Engineer: The target is toluene 4-monooxygenase protein C: MHEVTMNFQKVSTLDELWEGDMAEVEVDGHVIVLVRPEGGAPRAFQGICPHQDIPLAEGKFDGRVLMCRAHQWTFDANTGKGINPGGCRLAEYAVKVDGDDILIAVEGVEPLFANC

The starting binder is a nanobody, numbered sequentially along its chain: EVQLVESGGGVVQPGGSLRLSCAASGFTSGIASMYWYRQAAGIERELIASIKSRGRTDYVDSVKGRFTISRDNSENTMYLQMNSLRAEDTGLYYCAKERITVRFASGGERVSLYWGQGTLVTVSS

Computed backbone of the complex, before any changes:
Amino acid sequence: MHEVTMNFQKVSTLDELWEGDMAEVEVDGHVIVLVRPEGGAPRAFQGICPHQDIPLAEGKFDGRVLMCRAHQWTFDANTGKGINPGGCRLAEYAVKVDGDDILIAVEGVEPLFANC
Amino acid sequence: EVQLVESGGGVVQPGGSLRLSCAASGFTSGIASMYWYRQAAGIERELIASIKSRGRTDYVDSVKGRFTISRDNSENTMYLQMNSLRAEDTGLYYCAKERITVRFASGGERVSLYWGQGTLVTVSS
Repeated sequence: MHEVTMNFQKVSTLDELWEGDMAEVEVDGHVIVLVRPEGGAPRAFQGICPHQDIPLAEGKFDGRVLMCRAHQWTFDANTGKGINPGGCRLAEYAVKVDGDDILIAVEGVEPLFANC
Repeated sequence: EVQLVESGGGVVQPGGSLRLSCAASGFTSGIASMYWYRQAAGIERELIASIKSRGRTDYVDSVKGRFTISRDNSENTMYLQMNSLRAEDTGLYYCAKERITVRFASGGERVSLYWGQGTLVTVSS
């Protein structure tokens, strides 16, 4: 059995990333959108829209719904699933909160693209 | 462990050219952004060129049009082609590789990098 070593790296803190906020994070070449849904723990998704090469962090986030700026594809930030269109989803990175620290591990995750 | 080793520095006359190389080893996953910095005597290290994880390049105005950053992902090597060199280009040139970058909607940015040891470029007649 091959084990994938998960190397969690601190990217932000709960003090910096408020509920309803998002940030663009790059970790070792992985482009990530880090979100903090209202009432939820931070989540980290692929940072590039599955539709086109558009950074999701340049779009809008209302605390629940993440919208790409180009063609307004929308995603549920609590699940990573597409809302409109409903057949797509965002790849998700592992997130750990340790005290106030938000950590991300990037091993084994590749972004998903359209034709979902 | 990630290691970065620069090479290609040397002495050159004004108007000449040099090509710097940065060999990277010990990777994690992904193709990370890479950077060239330089440090002249008595001043802070400055960013002069970048090549992002997705391939976009950017340059400080003082080198734009004269320097070209490029990358060969199959050999994990970044290059800086330096043309039309001037005396003010003299300095220690460092390769850097992204570890973590965070960009907030407010415009704040934090960057954590891996660093090489530097290679010296001297432009003099």

How does it sit?

Analyst: Its CDR3 loop runs along a target strand, with R99, T101 and R103 making backbone hydrogen bonds to target D28, E26 and E24. CDR1 and CDR2 add contacts. All structures and binding effects here are computed and would need confirming by experiment.

Engineer: Take F104Q with Y114K, both in CDR3. F104 rests against target E16 and A23, while Y114 grazes target D28. Is this mutant a better binder?

Analyst: No, it is predicted to be poorer, so the parent stays. No reliable pose emerges, and neither mutation can be blamed alone.

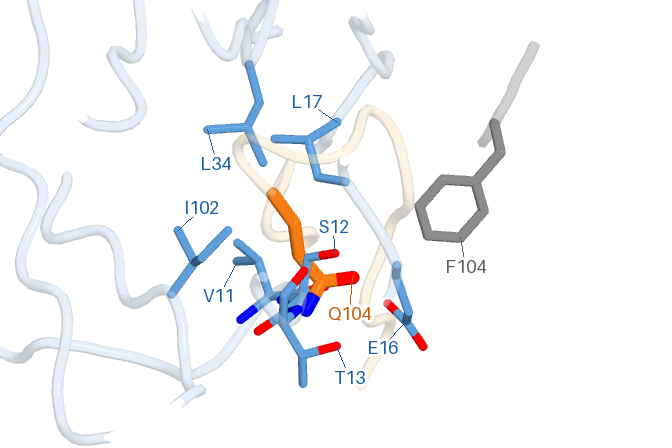
F104Q is overlaid on the parent's pose near target V11, S12 and E16, with the old side chain gray, the new orange and target residues blue. These views use one predicted model apiece and draw its polar contacts as dashes; the text goes by what most predictions agree on, which may be fewer bonds.

Engineer: G30 in CDR1 lightly touches target D28 and H30. Does G30H gain or lose affinity?

Analyst: Neither, by prediction, and it is not kept. The histidine meets target G29, H30 and E110, hydrogen-bonding to the last, yet these contacts bring no evident benefit.

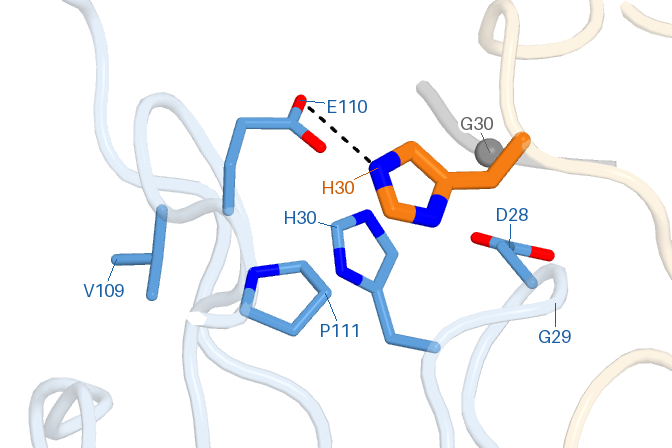
G30H is shown with target G29, H30 and E110.

Engineer: I100 in CDR3 lies against target Q9, V11 and V27. Is I100K beneficial, detrimental or neutral?

Analyst: Strongly detrimental in the prediction, with no dependable pose. The two valines probably offer a poor home for a charge.

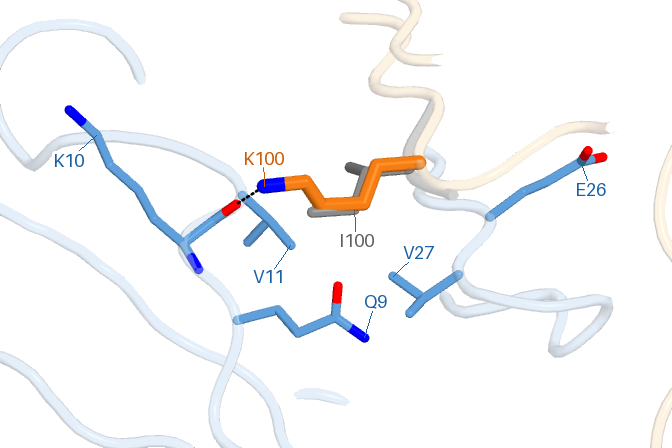
I100K is shown with target Q9, V11 and V27.

Engineer: In CDR3, A105 brushes target M22 and G108 has no lasting contact. True or false: A105R with G108R binds less tightly than the parent.

Analyst: False; it is predicted to bind more tightly and becomes the parent. R105 forms a salt bridge with target D21, hydrogen-bonds to the G20 backbone and leans on M22. R108 pairs with target E16. Positive charge plausibly suits this acidic surface.

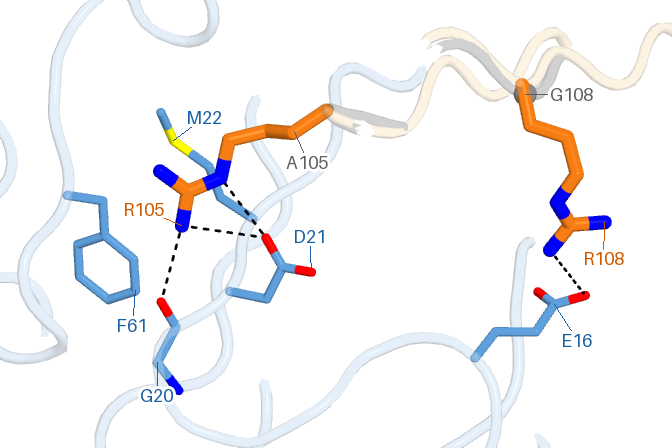
A105R and G108R are shown with target E16, G20, D21 and M22.

Engineer: R110 in CDR3 bridges to target E16 and hydrogen-bonds to the V11 backbone. Does R110T make a better binder?

Analyst: No, they are modelled as on par, and R110 stays. Threonine loses both contacts, but binder R108 may compensate at target E16.

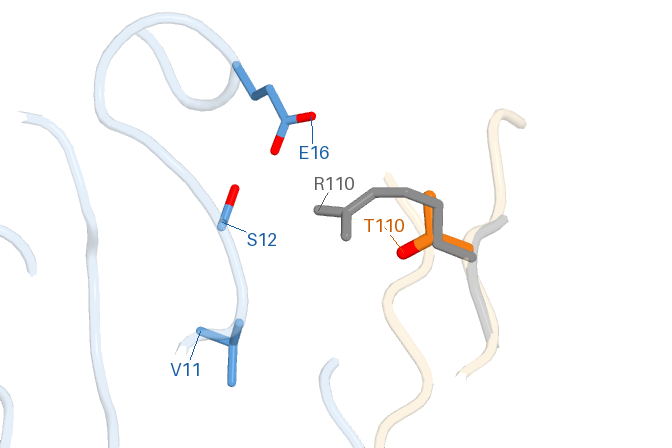
R110T is shown with target V11, S12 and E16.

Engineer: V102 in CDR3 nestles against target V11 and V25. Does V102K gain or lose affinity?

Analyst: It loses a great deal of predicted affinity and cannot be placed reliably. Lysine is probably too long and too polar for this spot.

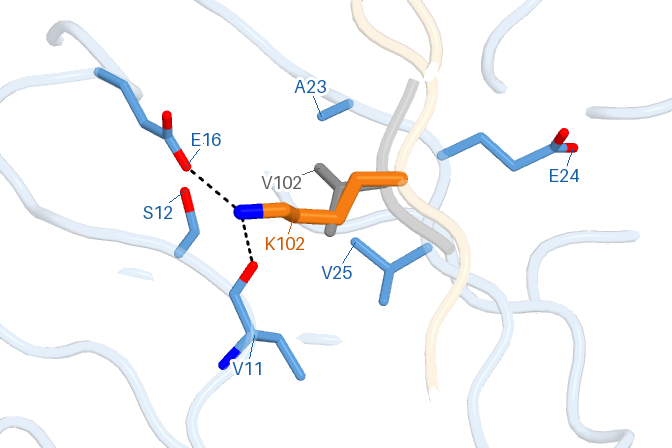
V102K is shown with target V11, A23 and V25.

Engineer: Which label fits R108T, replacing an arginine paired with target E16: beneficial, detrimental or neutral?

Analyst: Neutral, as computed, so R108 remains. Threonine makes no stable contact. Binder R110 may suffice for target E16, and the earlier gain likely came mainly from R105.

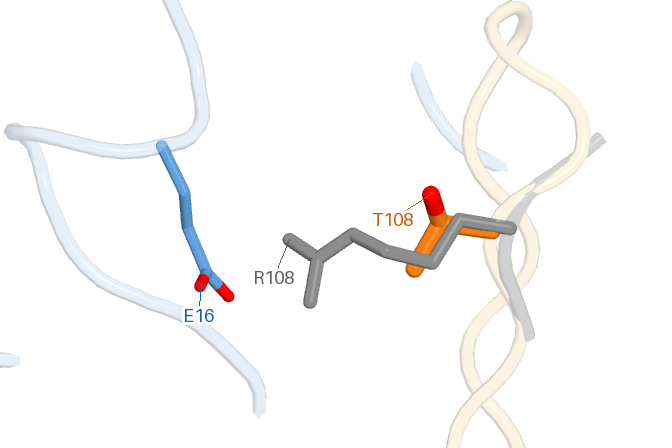
R108T is shown with target E16.

Engineer: Binder R105 engages target G20, D21 and M22. True or false: R105I binds less tightly.

Analyst: True, according to the prediction. Isoleucine still touches M22 but loses the salt bridge and hydrogen bond, suggesting that arginine's charged tip matters here.

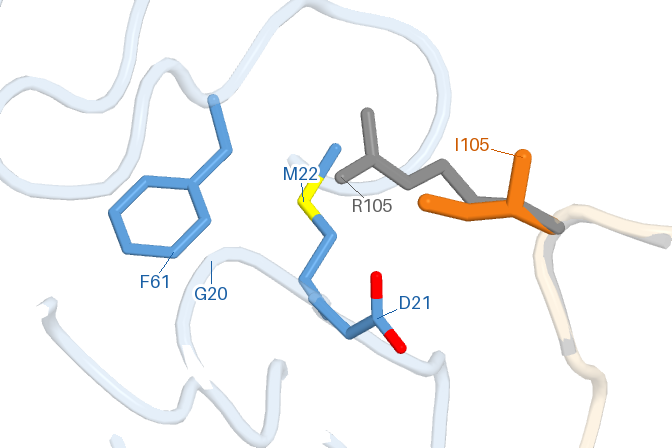
R105I is shown with target G20, D21 and M22.

Engineer: In this parent, I100 contacts target Q9 and V11. Is the I100F mutant a better binder?

Analyst: No, predicted binding is comparable, and isoleucine stays. The ring lies against target K10, V11 and V27, while binder R103 and Y114 lose their bonds to target E26 and D28. Gains and losses may cancel.

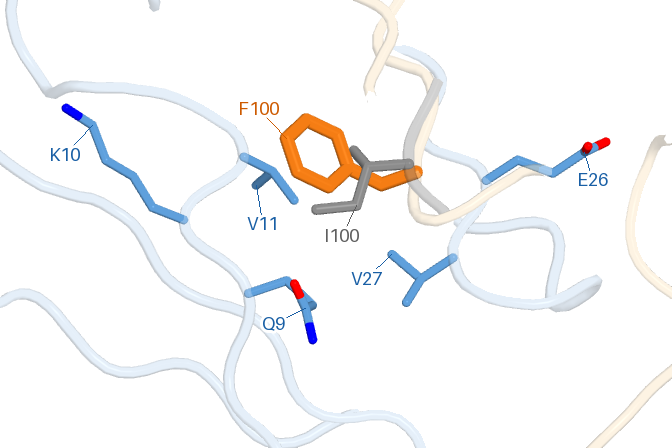
I100F is shown with target K10, V11 and V27.

Engineer: T28 in CDR1 skims target V106 and E107, and R105 holds target G20, D21 and M22. Does T28H with R105L gain or lose affinity?

Analyst: It is expected to lose affinity. The histidine finds no steady partner and leucine keeps only M22, although binder S29 and I100 gain packing against target H30 and V27. Losing arginine's polar contacts is the likely cause, as with R105I, but T28H could contribute.

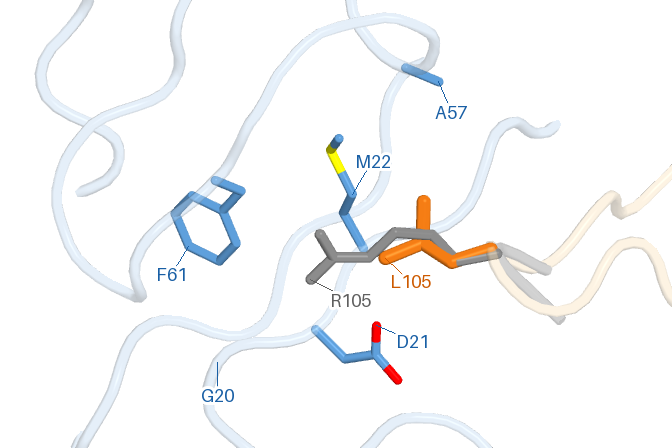
R105L is shown with target G20, D21 and M22.

Engineer: I100V shortens the side chain touching target Q9 and V11. Beneficial, detrimental or neutral?

Analyst: Neutral in the prediction, leaving the parent unchanged. Valine keeps V11, and binder R99 now rests against target Q9. Position 100 seems to need hydrophobicity more than a particular size.

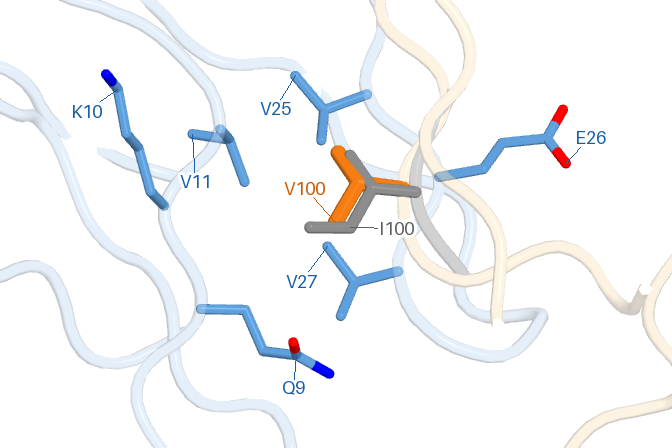
I100V is shown with target Q9, V11 and V27.

Engineer: True or false: V102W, replacing the valine against target V11 and V25, binds less tightly.

Analyst: True, and the predicted loss is large, with no trustworthy pose. Since both tryptophan and lysine fare badly, space here is probably tight.

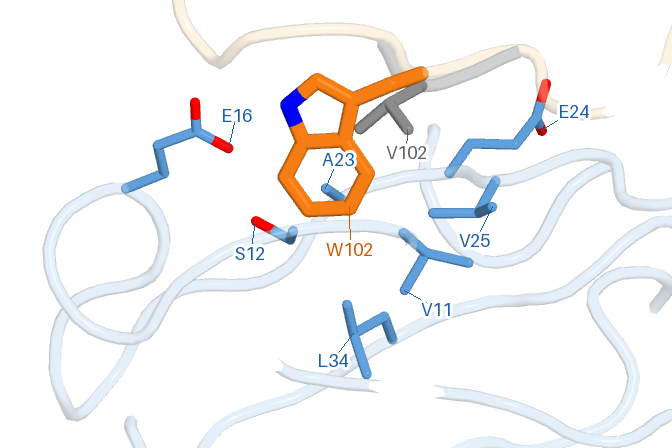
V102W is shown with target V11, V25 and L34.

Engineer: R103 in CDR3 pairs with the backbone of target E24 and forms salt bridges with E24 and E26. Does R103G make a better binder?

Analyst: No, a far poorer one is predicted, without a convincing pose. Glycine removes the charge and may loosen the paired backbone.

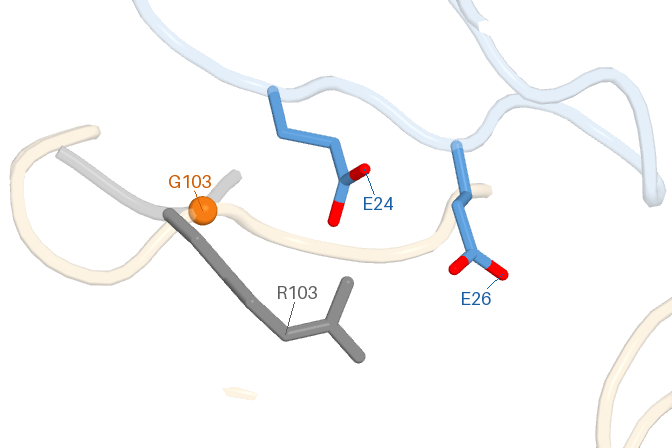
R103G is overlaid on the parent's pose beside target E24 and E26.

Engineer: E98 in CDR3 sits against target E26, another negative residue. Does E98L gain or lose affinity?

Analyst: It gains predicted affinity and becomes the parent. Leucine only brushes target E26 and D28. Binder I100 picks up target V27, while R103 loses its bridge to target E26. Relief of charge repulsion is the likely explanation.

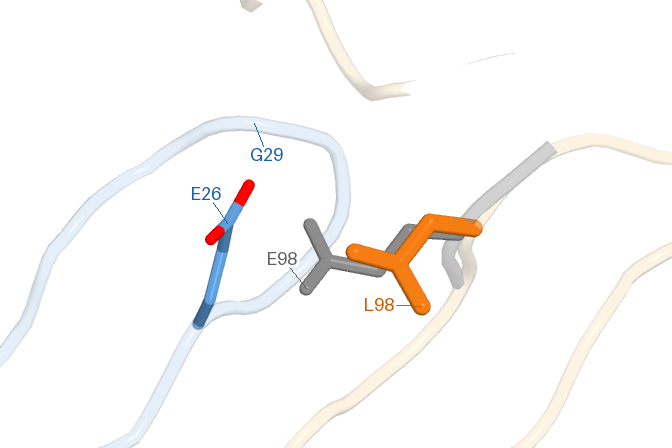
E98L is shown with target E26 and G29.

Engineer: F104L replaces the ring lying against target E16 and A23. Beneficial, detrimental or neutral?

Analyst: Beneficial, as modelled, and it is carried forward. Leucine keeps E16, binder T101 adds a hydrogen bond to the target's E26 backbone, and R103 settles against target E24. A smaller hydrophobic residue may let the loop seat better.

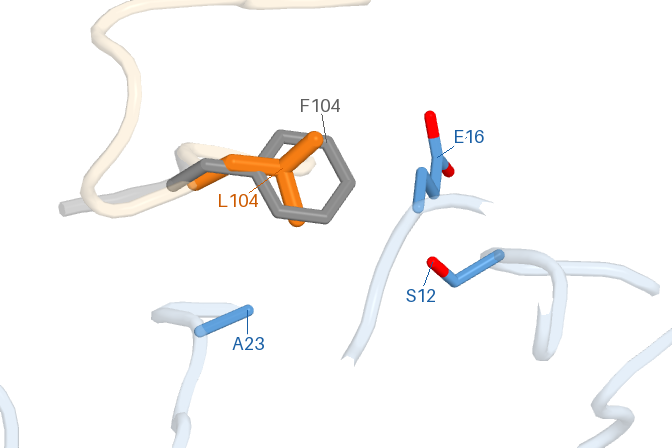
F104L is shown with target S12, E16 and A23.

Engineer: Which design is best overall?

Analyst: The one carrying E98L, F104L, A105R and G108R, predicted to bind far better than the start, with a confidently modelled interface: EVQLVESGGGVVQPGGSLRLSCAASGFTSGIASMYWYRQAAGIERELIASIKSRGRTDYVDSVKGRFTISRDNSENTMYLQMNSLRAEDTGLYYCAKLRITVRLRSGRERVSLYWGQGTLVTVSS

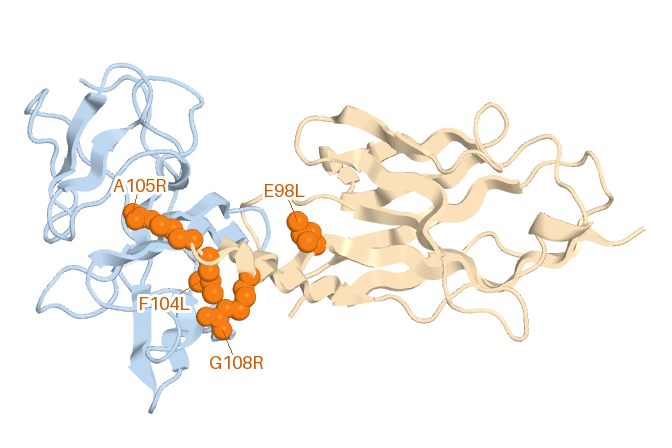
The final complex shows the target in pale blue and the binder in pale orange, with changed side chains as orange spheres.

Engineer: What does this target want from a binder?

Analyst: The predictions favor a CDR3 whose backbone pairs with target E24, E26 and D28, with hydrophobic side chains beside target V11, V25 and V27. Binder position 100 accepts isoleucine, valine or phenylalanine, whereas 102 favors compact valine. Leucine is preferred at 98 and 104.

They also favor arginine at 103 and 105, facing target E24 and D21. Arginines at 108 and 110 share target E16, and either alone appears sufficient. They argue against lysine at 100 or 102, bulk at 102, glycine at 103, a purely hydrophobic residue at 105, and negative charge at 98 beside target E26.